Substitutions in a minibinder against a Rhodanobacteraceae TonB-dependent receptor

The surface this binder covers is a stretch of β-strands and adjoining loops on a TonB-dependent receptor from Rhodanobacteraceae, where nonpolar and aromatic side chains lie among polar and charged ones. The binder has 78 residues and lays two helices against that surface. All structures and outcomes described here come from computation, not from measurement.

The target sequence, which may be a single domain of the receptor: MGTVSGKTKNGFTYQGDHAPASAGRVIWTATFRRDGDYAGMRHGCLYGMQDVPPSALDDLVKADIEATWGDAS

The starting binder: SLNFSGLSKKEKKILVKILKIIRRIVYKIFDRLFREVVRKNREEGEEEEGERIAELIRQAYRRIIVFLYDIMGLVITQ

Modelled complex:
Amino acid sequence: MGTVSGKTKNGFTYQGDHAPASAGRVIWTATFRRDGDYAGMRHGCLYGMQDVPPSALDDLVKADIEATWGDAS
Amino acid sequence: SLNFSGLSKKEKKILVKILKIIRRIVYKIFDRLFREVVRKNREEGEEEEGERIAELIRQAYRRIIVFLYDIMGLVITQ
């Protein structure tokens, strides 16, 4: 299991968790806050991850979290 | 262990669509629950208890979401 955190371009902070890659998939969930107040949750799945080293996985998950937080719900 | 190999291609597509609908409903329920727990405990001056409950809610949400993705993966690959 991995954890990630960061900020979106529009000023939200997030904390995310992801499973290790399983069958080439990495499933993640994240919570988002603005000024300390809960703003929402998101989830996602990265596919084709069987050859991604664990050291690169956190960055890919962070990118997907940040992309998903937009108006994708 | 669940077995979906007896389903037709069309049946598998329908099942995946249903699972995606369930995933959306799960998200909506948990989002509302999280907001209510945090708000209620803040209003009642029980912020530490509220954070404990919110963490349990987040863990439950994660487990359910992982389960749904795992089921969809089995349907697609079988």
């Amino acid at each position: 299991m991995g954890t990630v955190s960061g900020k979106t371009k529009n000023g939200f902070t997030y904390q995310g968790d992801h499973a290790p890659a399983s069958a080439g998939r990495v499933i993640w969930t994240a919570t988002f806050r603005r000024d300390g107040d809960y703003a929402g949750m998101r989830h996602g799945c990265l596919y084709g991850m069987q050859d991604v080293p664990p050291s690169a996985l956190d960055d890919l998950v962070k990118a997907d979290i940040e992309a998903t937080w937009g108006d994708a719900s | 262990s669940l077995n979906f190999s007896g389903l037709s291609k069309k049946e598998k597509k329908i099942l995946v669509k249903i699972l995606k609908i369930i995933r959306r409903i799960v998200y909506k329920i948990f989002d509302r629950l999280f907001r209510e727990v945090v708000r209620k405990n803040r209003e009642e001056g029980e912020e530490e208890e509220g954070e404990r409950i919110a963490e349990l809610i987040r863990q439950a949400y994660r487990r359910i979401i992982v389960f749904l993705y795992d089921i969809m993966g089995l349907v697609i690959t079988q």

At the start, helix 1 runs along target D37, Y38, A39, M41, R42 and H43. Helix 2 covers target T29, I27 and H43 and reaches the charges of target D17 and R25. Target residues are always labelled as such, and all others are the binder's. Each mutant is made from the parent, the best design so far, and is compared with it.

1. Q: Is V66→I predicted to hurt or help binding to the target? A: Neither. V66, on helix 2, rests against target I27, whereas isoleucine only grazes it. Both side chains are branched and nonpolar, and the extra carbon apparently adds no useful packing. The parent keeps valine.

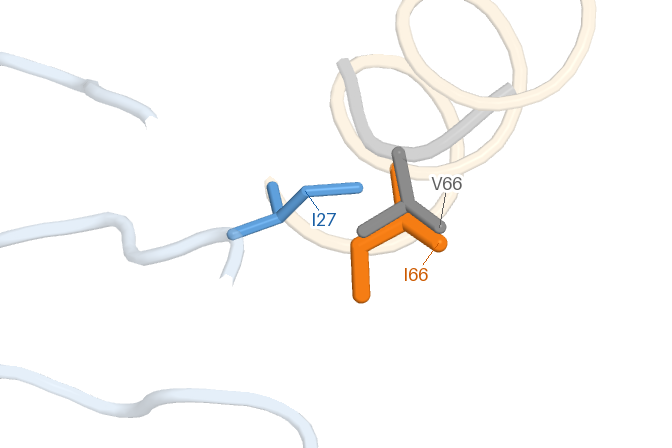
V66→I beside target I27, with the old side chain in gray, the new one in orange and the target's residues in blue. Throughout, dashed lines are the polar contacts of just the one model drawn; the discussion ignores those that don't recur across predictions.

2. Q: Up, down or flat: predicted binding after I65→Y with Y69→L? A: Down. On the parent's helix 2, I65 lies against target T29 and H43, while Y69 covers target I27, H43, G44 and C45. The mutant cannot be placed on the target with confidence, so its contacts are unknown. Crowding at 65 and the loss of a ring at 69 are both plausible causes, and neither substitution is kept.

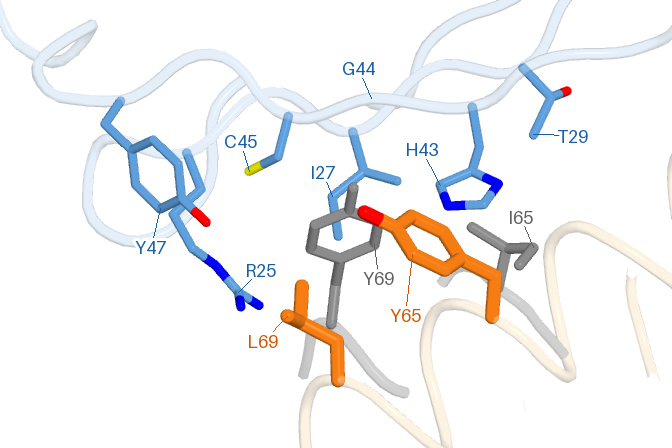
I65→Y and Y69→L with target R25, I27, T29, H43, G44, C45 and Y47.

3. Q: Relative to the parent, would Y27→E be expected to raise or lower binding? A: Raise it, most likely. Y27, on helix 1, leans on target M41 and hydrogen-bonds to that residue's backbone and to target R42. Glutamate trades these contacts for a salt bridge with target R42, suggesting that a negative charge suits this spot better than a ring. E27 is carried forward.

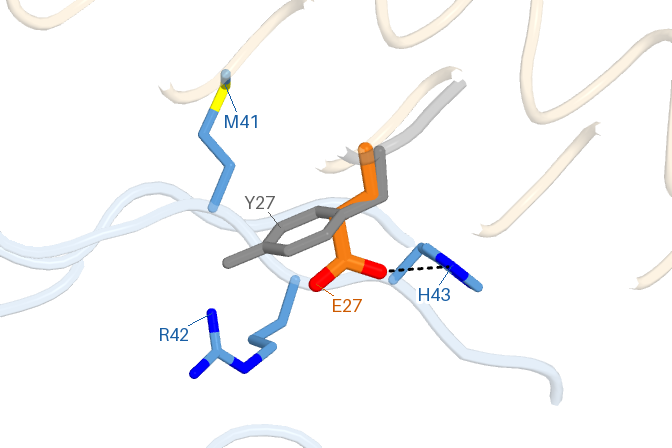
Y27→E with target M41, R42 and H43.

4. Q: What happens to modelled binding when the binder carries I65→P? A: It probably deteriorates. Proline still meets target H43 but loses target T29, and R58 and R62 both let go of target D17. Proline lacks the amide hydrogen needed for regular helical bonding, so it may distort helix 2 and displace its neighbours. I65 stays.

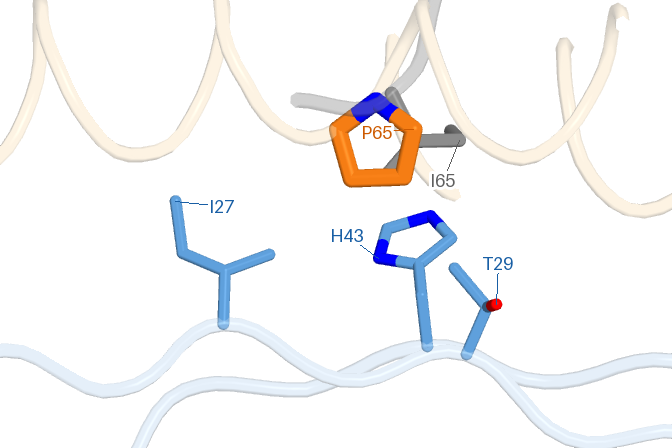
I65→P with target I27, T29 and H43.

5. Q: Does E27→I with F30→Y hurt or help predicted binding? A: It hurts. Isoleucine touches target H43 but cannot form the salt bridge to target R42. F30, on helix 1, brushes target M41, while tyrosine finds no lasting partner, and helix 2 loses some contact with target I27 and G44. The missing charge is a reasonable suspect, but the two effects cannot be separated. Both substitutions are dropped.

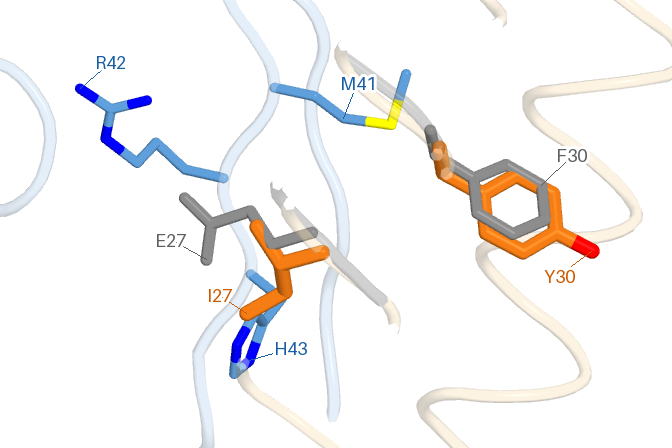
E27→I and F30→Y with target M41, R42 and H43.

6. Q: Is computed binding up, down or flat after R42→H in the binder? A: Flat. This helix 1 arginine forms a salt bridge with target D37, and histidine makes no consistent contact in its place. The bridge seems to contribute little, as is common for charge pairs exposed to water. The parent is unchanged.

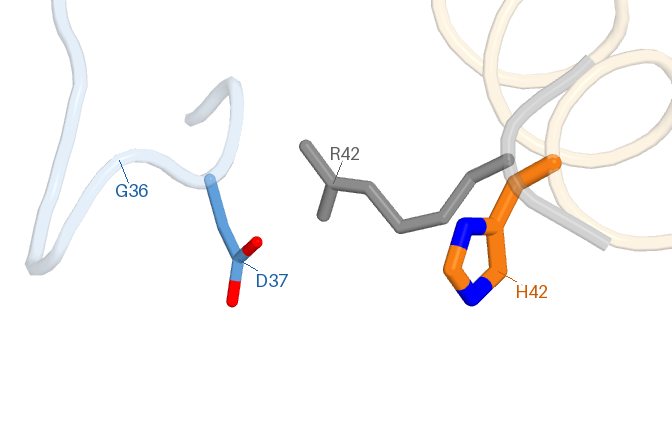
Binder R42→H with target G36 and D37.

7. Q: Would F30→L be expected to raise or lower binding relative to the parent? A: Raise it, most likely, and by a large margin. Both side chains only skim target M41, so direct contact does not explain the gain. Elsewhere, E27 now meets target H43, and Y61 gains contact with target R42 and a hydrogen bond to the backbone of target M41. The smaller leucine may let the helices settle more snugly. L30 joins the parent.

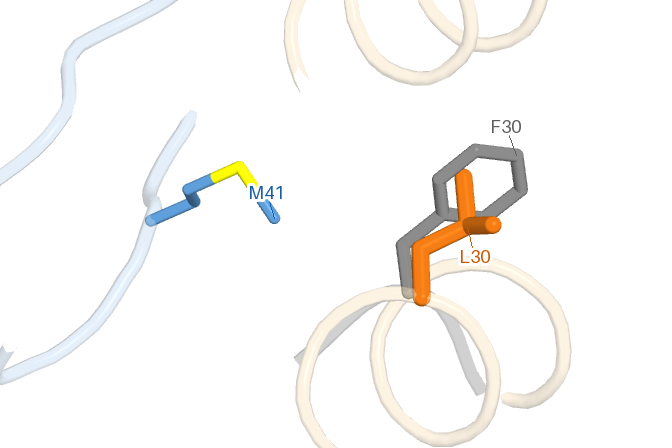
F30→L beside target M41.

8. Q: What becomes of predicted binding with F34→A? A: It probably weakens. F34, on helix 1, spans target Y38 and M41, but alanine reaches only the tyrosine. Nearby contacts rearrange, with D31 losing its packing against target Y38 and I65 leaving target T29. A large nonpolar side chain seems to fill this space better than a methyl group, and F34 is retained.

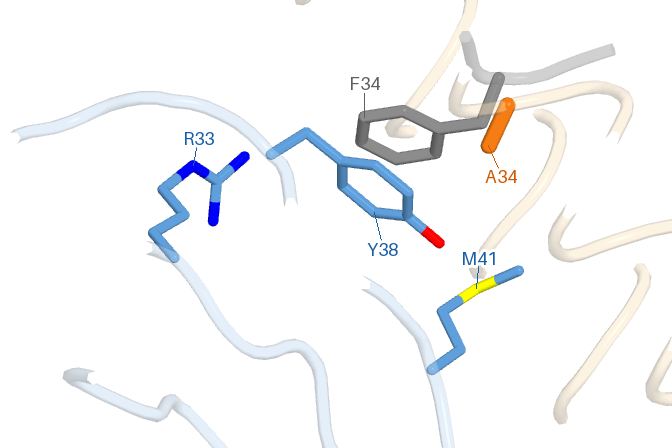
F34→A with target R33, Y38 and M41.

9. Q: Is R24→E expected to hurt or help binding? A: It is expected to hurt. Neither residue at this helix 1 position holds a contact with the target, although E27 loses touch with target H43. The contacts explain little here. One possibility is that a new negative charge about a turn from E27 repels it. R24 stays.

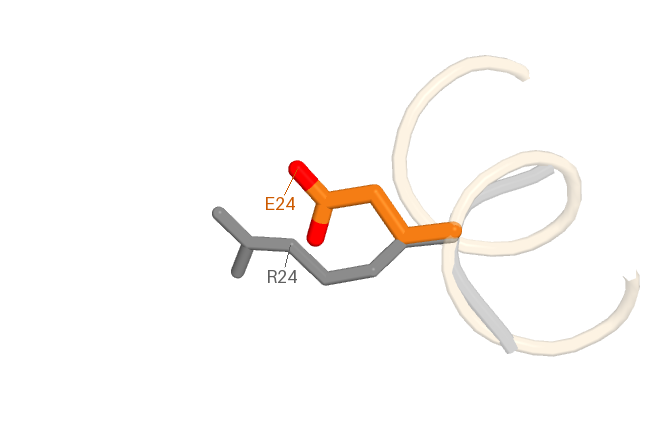
R24→E, with no target residue near enough to be drawn.

10. Q: Up, down or flat: modelled binding after D31→E? A: Sharply down. D31, on helix 1, sits against target Y38 and hydrogen-bonds to it. Glutamate, one carbon longer, instead engages target M41 and its backbone and forms a salt bridge with target R42. With the charge unchanged, reach appears to be what matters, and the new partners do not seem to make up for leaving target Y38. The parent keeps D31.

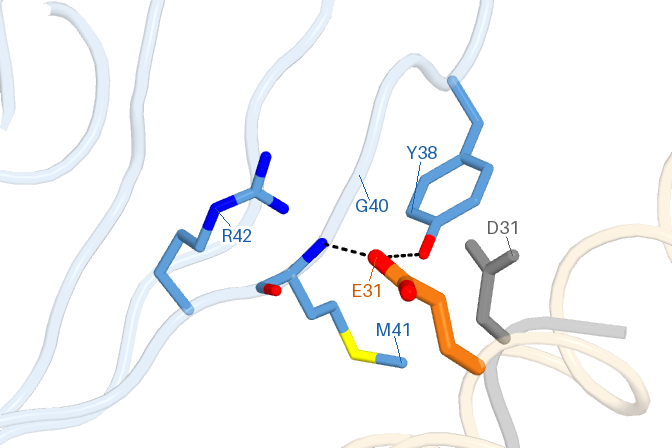
D31→E with target Y38, G40, M41 and R42.

11. Q: Compared with the parent, should Y61→W raise or lower predicted binding? A: Lower it, most likely, and greatly. Y61, on helix 2, lies across target T29, M41 and R42. Tryptophan keeps these partners and adds target H43, but the hydrogen bond to the backbone of target M41 disappears, as does E27's contact with target H43. The double ring may be too bulky for the helices to seat well, so Y61 remains.

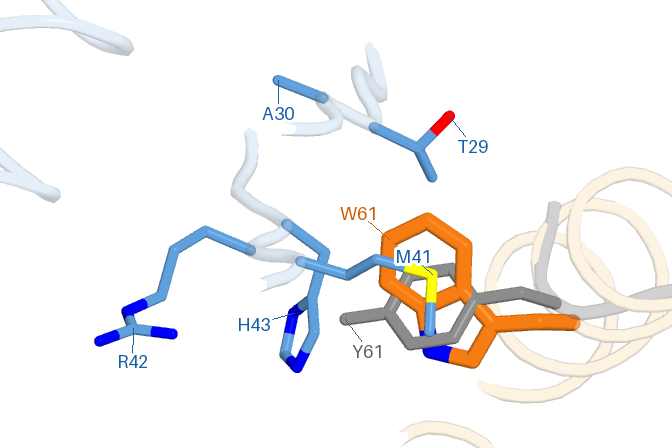
Y61→W with target T29, A30, M41, R42 and H43.

12. Q: What happens to computed binding when the binder carries E51→W? A: It probably deteriorates a great deal. E51, on helix 2, makes only glancing contact with target R33. Tryptophan presses against target R33 and Y38, while Y61 loses its hydrogen bond to the backbone of target M41. Removing an acid near an arginine and adding bulk beside target Y38 could both be costly. E51 is kept.

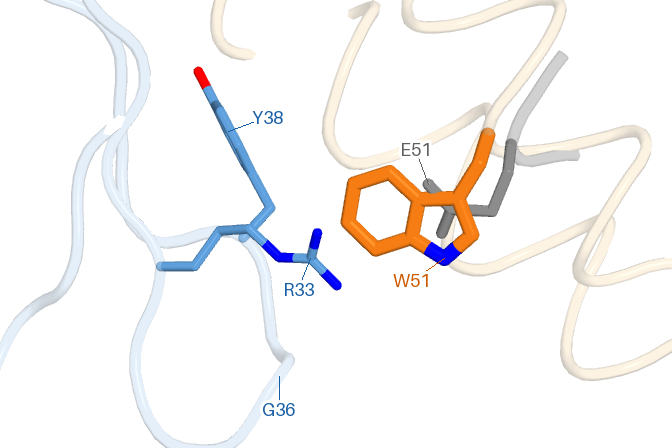
E51→W with target R33, G36 and Y38.

13. Q: Does R35→L hurt or help modelled binding? A: It hurts. R35, on helix 1, lies along target Y38 and hydrogen-bonds to the backbone of target A39. Leucine preserves the packing, but its side chain has no hydrogen-bond donor. New contacts by D31 and Y61 do not appear to compensate, which suggests that arginine's polar tip is useful. R35 stays.

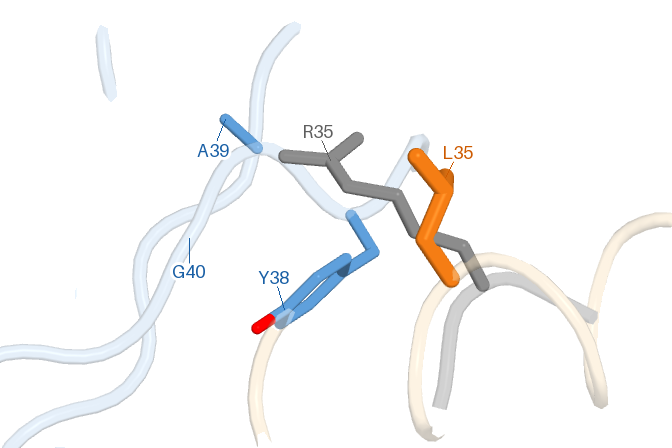
R35→L with target Y38, A39 and G40.

14. Q: Does predicted binding go up, go down or stay flat after Y69→F? A: It goes down. Phenylalanine covers the same patch of target I27, H43, G44 and C45, and its backbone still bonds to target R25. It lacks the hydroxyl, however, and the hydrogen bond to target H43 is gone. That loss is the simplest explanation, though contacts also shift elsewhere. The parent retains Y69.

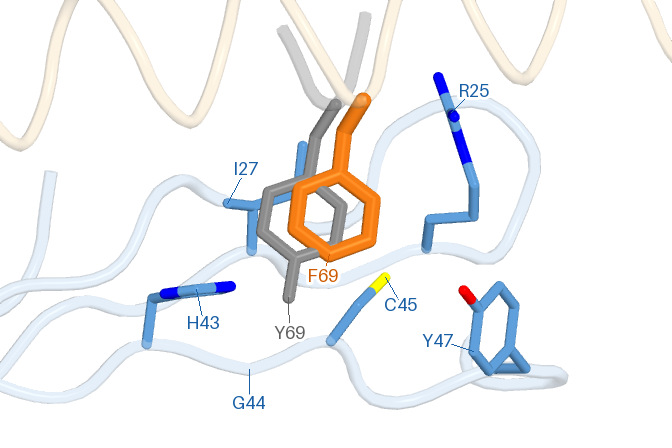
Y69→F with target R25, I27, H43, G44, C45 and Y47.

15. Q: Relative to the parent, would R62→F be expected to raise or lower binding? A: Raise it, most likely. R62, on helix 2, touches target M1, D17 and T29 and forms a salt bridge with the aspartate. Phenylalanine gives up the bridge but keeps those neighbours and extends to target H18 and A19. On helix 1, E27, L30 and D31 close against target M41, while some contacts with target H43 and A39 lapse. Broader packing seems to outweigh the charge pair, and F62 is carried forward.

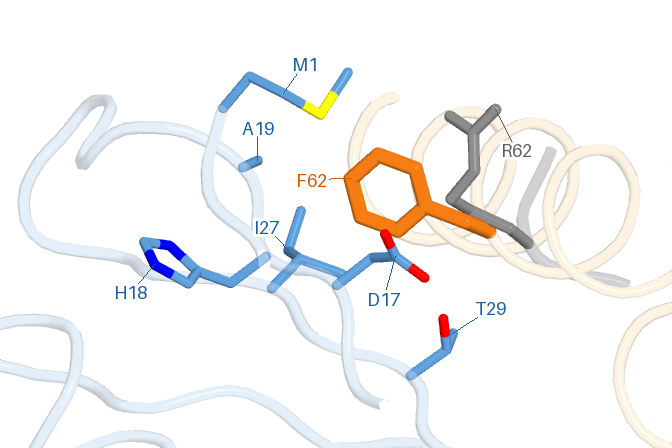
R62→F with target M1, D17, H18, A19, I27 and T29.

16. Q: What happens to predicted binding with N41→G and D70→Q together? A: It probably improves. Position 41, on helix 1, has no stable target contact before or after. On helix 2, glutamine replaces D70's salt bridge to target R25 with a light touch on target R25 and I27. Binder R42 also moves near the like charge of target R33. These contacts do not account for the gain, and neither substitution can be credited alone. Both enter the parent.

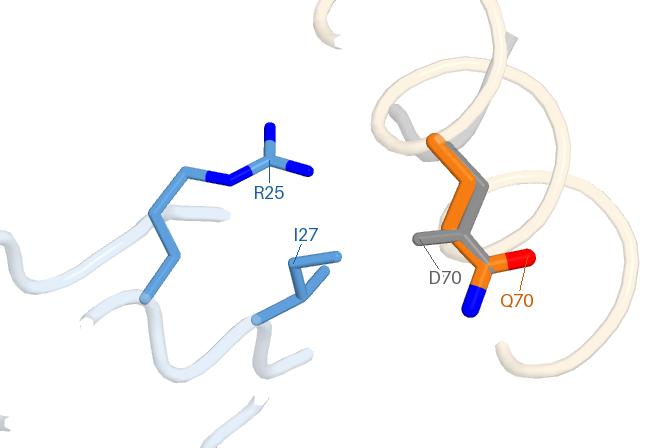
D70→Q with target R25 and I27.

17. Q: Is L30→F with F34→A predicted to hurt or help binding? A: It is predicted to hurt. Position 30 still only grazes target M41, while A34 keeps target Y38 but loses the methionine, as does D31. Each substitution has already been the less favored choice on its own, in mutants 7 and 8, so both may contribute. L30 and F34 remain.

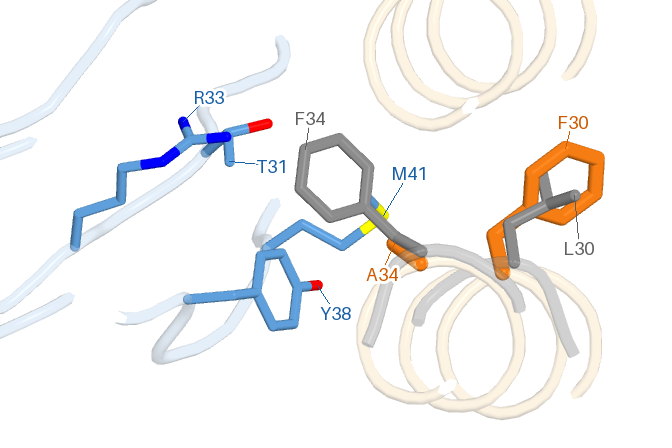
L30→F and F34→A with target T31, R33, Y38 and M41.

18. Q: Up, down or flat: computed binding after Y61→F? A: Flat. In this parent, Y61 hydrogen-bonds to the backbone of target R42 and H43. Phenylalanine loses those bonds but stays against target T29, M41 and R42 and also rests on target H43, to which E27 gains a hydrogen bond. Taken with the tryptophan mutant, this suggests that ring size matters more here than the hydroxyl. The parent keeps Y61.

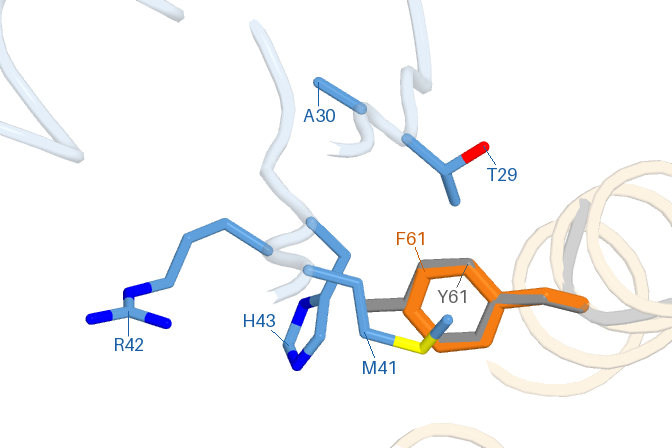
Y61→F with target T29, A30, M41, R42 and H43.

The best design overall is mutant 16, which carries Y27→E, F30→L, N41→G, R62→F and D70→Q. It is predicted to bind far better than the start, and its interface is modelled with confidence.

Its sequence: SLNFSGLSKKEKKILVKILKIIRRIVEKILDRLFREVVRKGREEGEEEEGERIAELIRQAYFRIIVFLYQIMGLVITQ

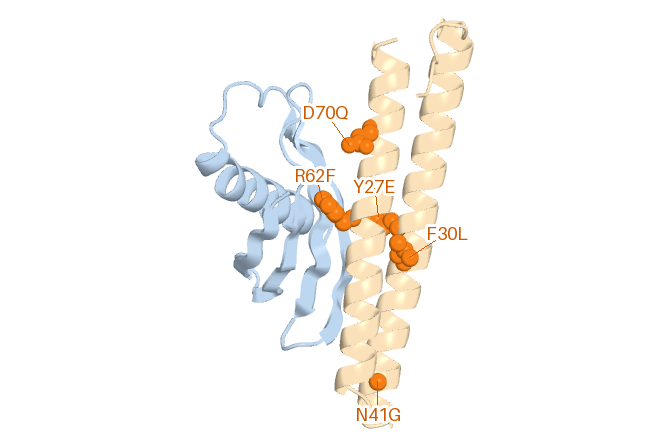
The whole final complex, with the target in pale blue, the binder in pale orange and the side chains that differ from the start as orange spheres.

On helix 1, the predictions favor a close fit around target Y38 and M41: a short acid at 31, a large nonpolar ring at 34, and an arginine at 35 that can bond to the target backbone. Leucine is strongly preferred to phenylalanine at 30 despite little direct contact. Glutamate is preferred to tyrosine at 27, although it is not among the main contacts of the final model.

On helix 2, they favor a single aromatic ring at 61, phenylalanine at 62 over target D17, H18 and A19, isoleucine at 65 against target T29 and H43, and tyrosine with its hydroxyl at 69. Valine and isoleucine serve about equally at 66, and glutamate at 51 ends up paired with target R33. Glutamine at 70 is supported only together with glycine at 41.

The predictions disfavor tryptophan at 51 or 61 and a longer acid at 31 most strongly, followed by proline at 65, alanine at 34, leucine at 35 and charge reversal at 24. Salt bridges from binder positions 42, 62 and 70 appear dispensable, so a charge pair on this surface is best judged alongside how well the side chain fits.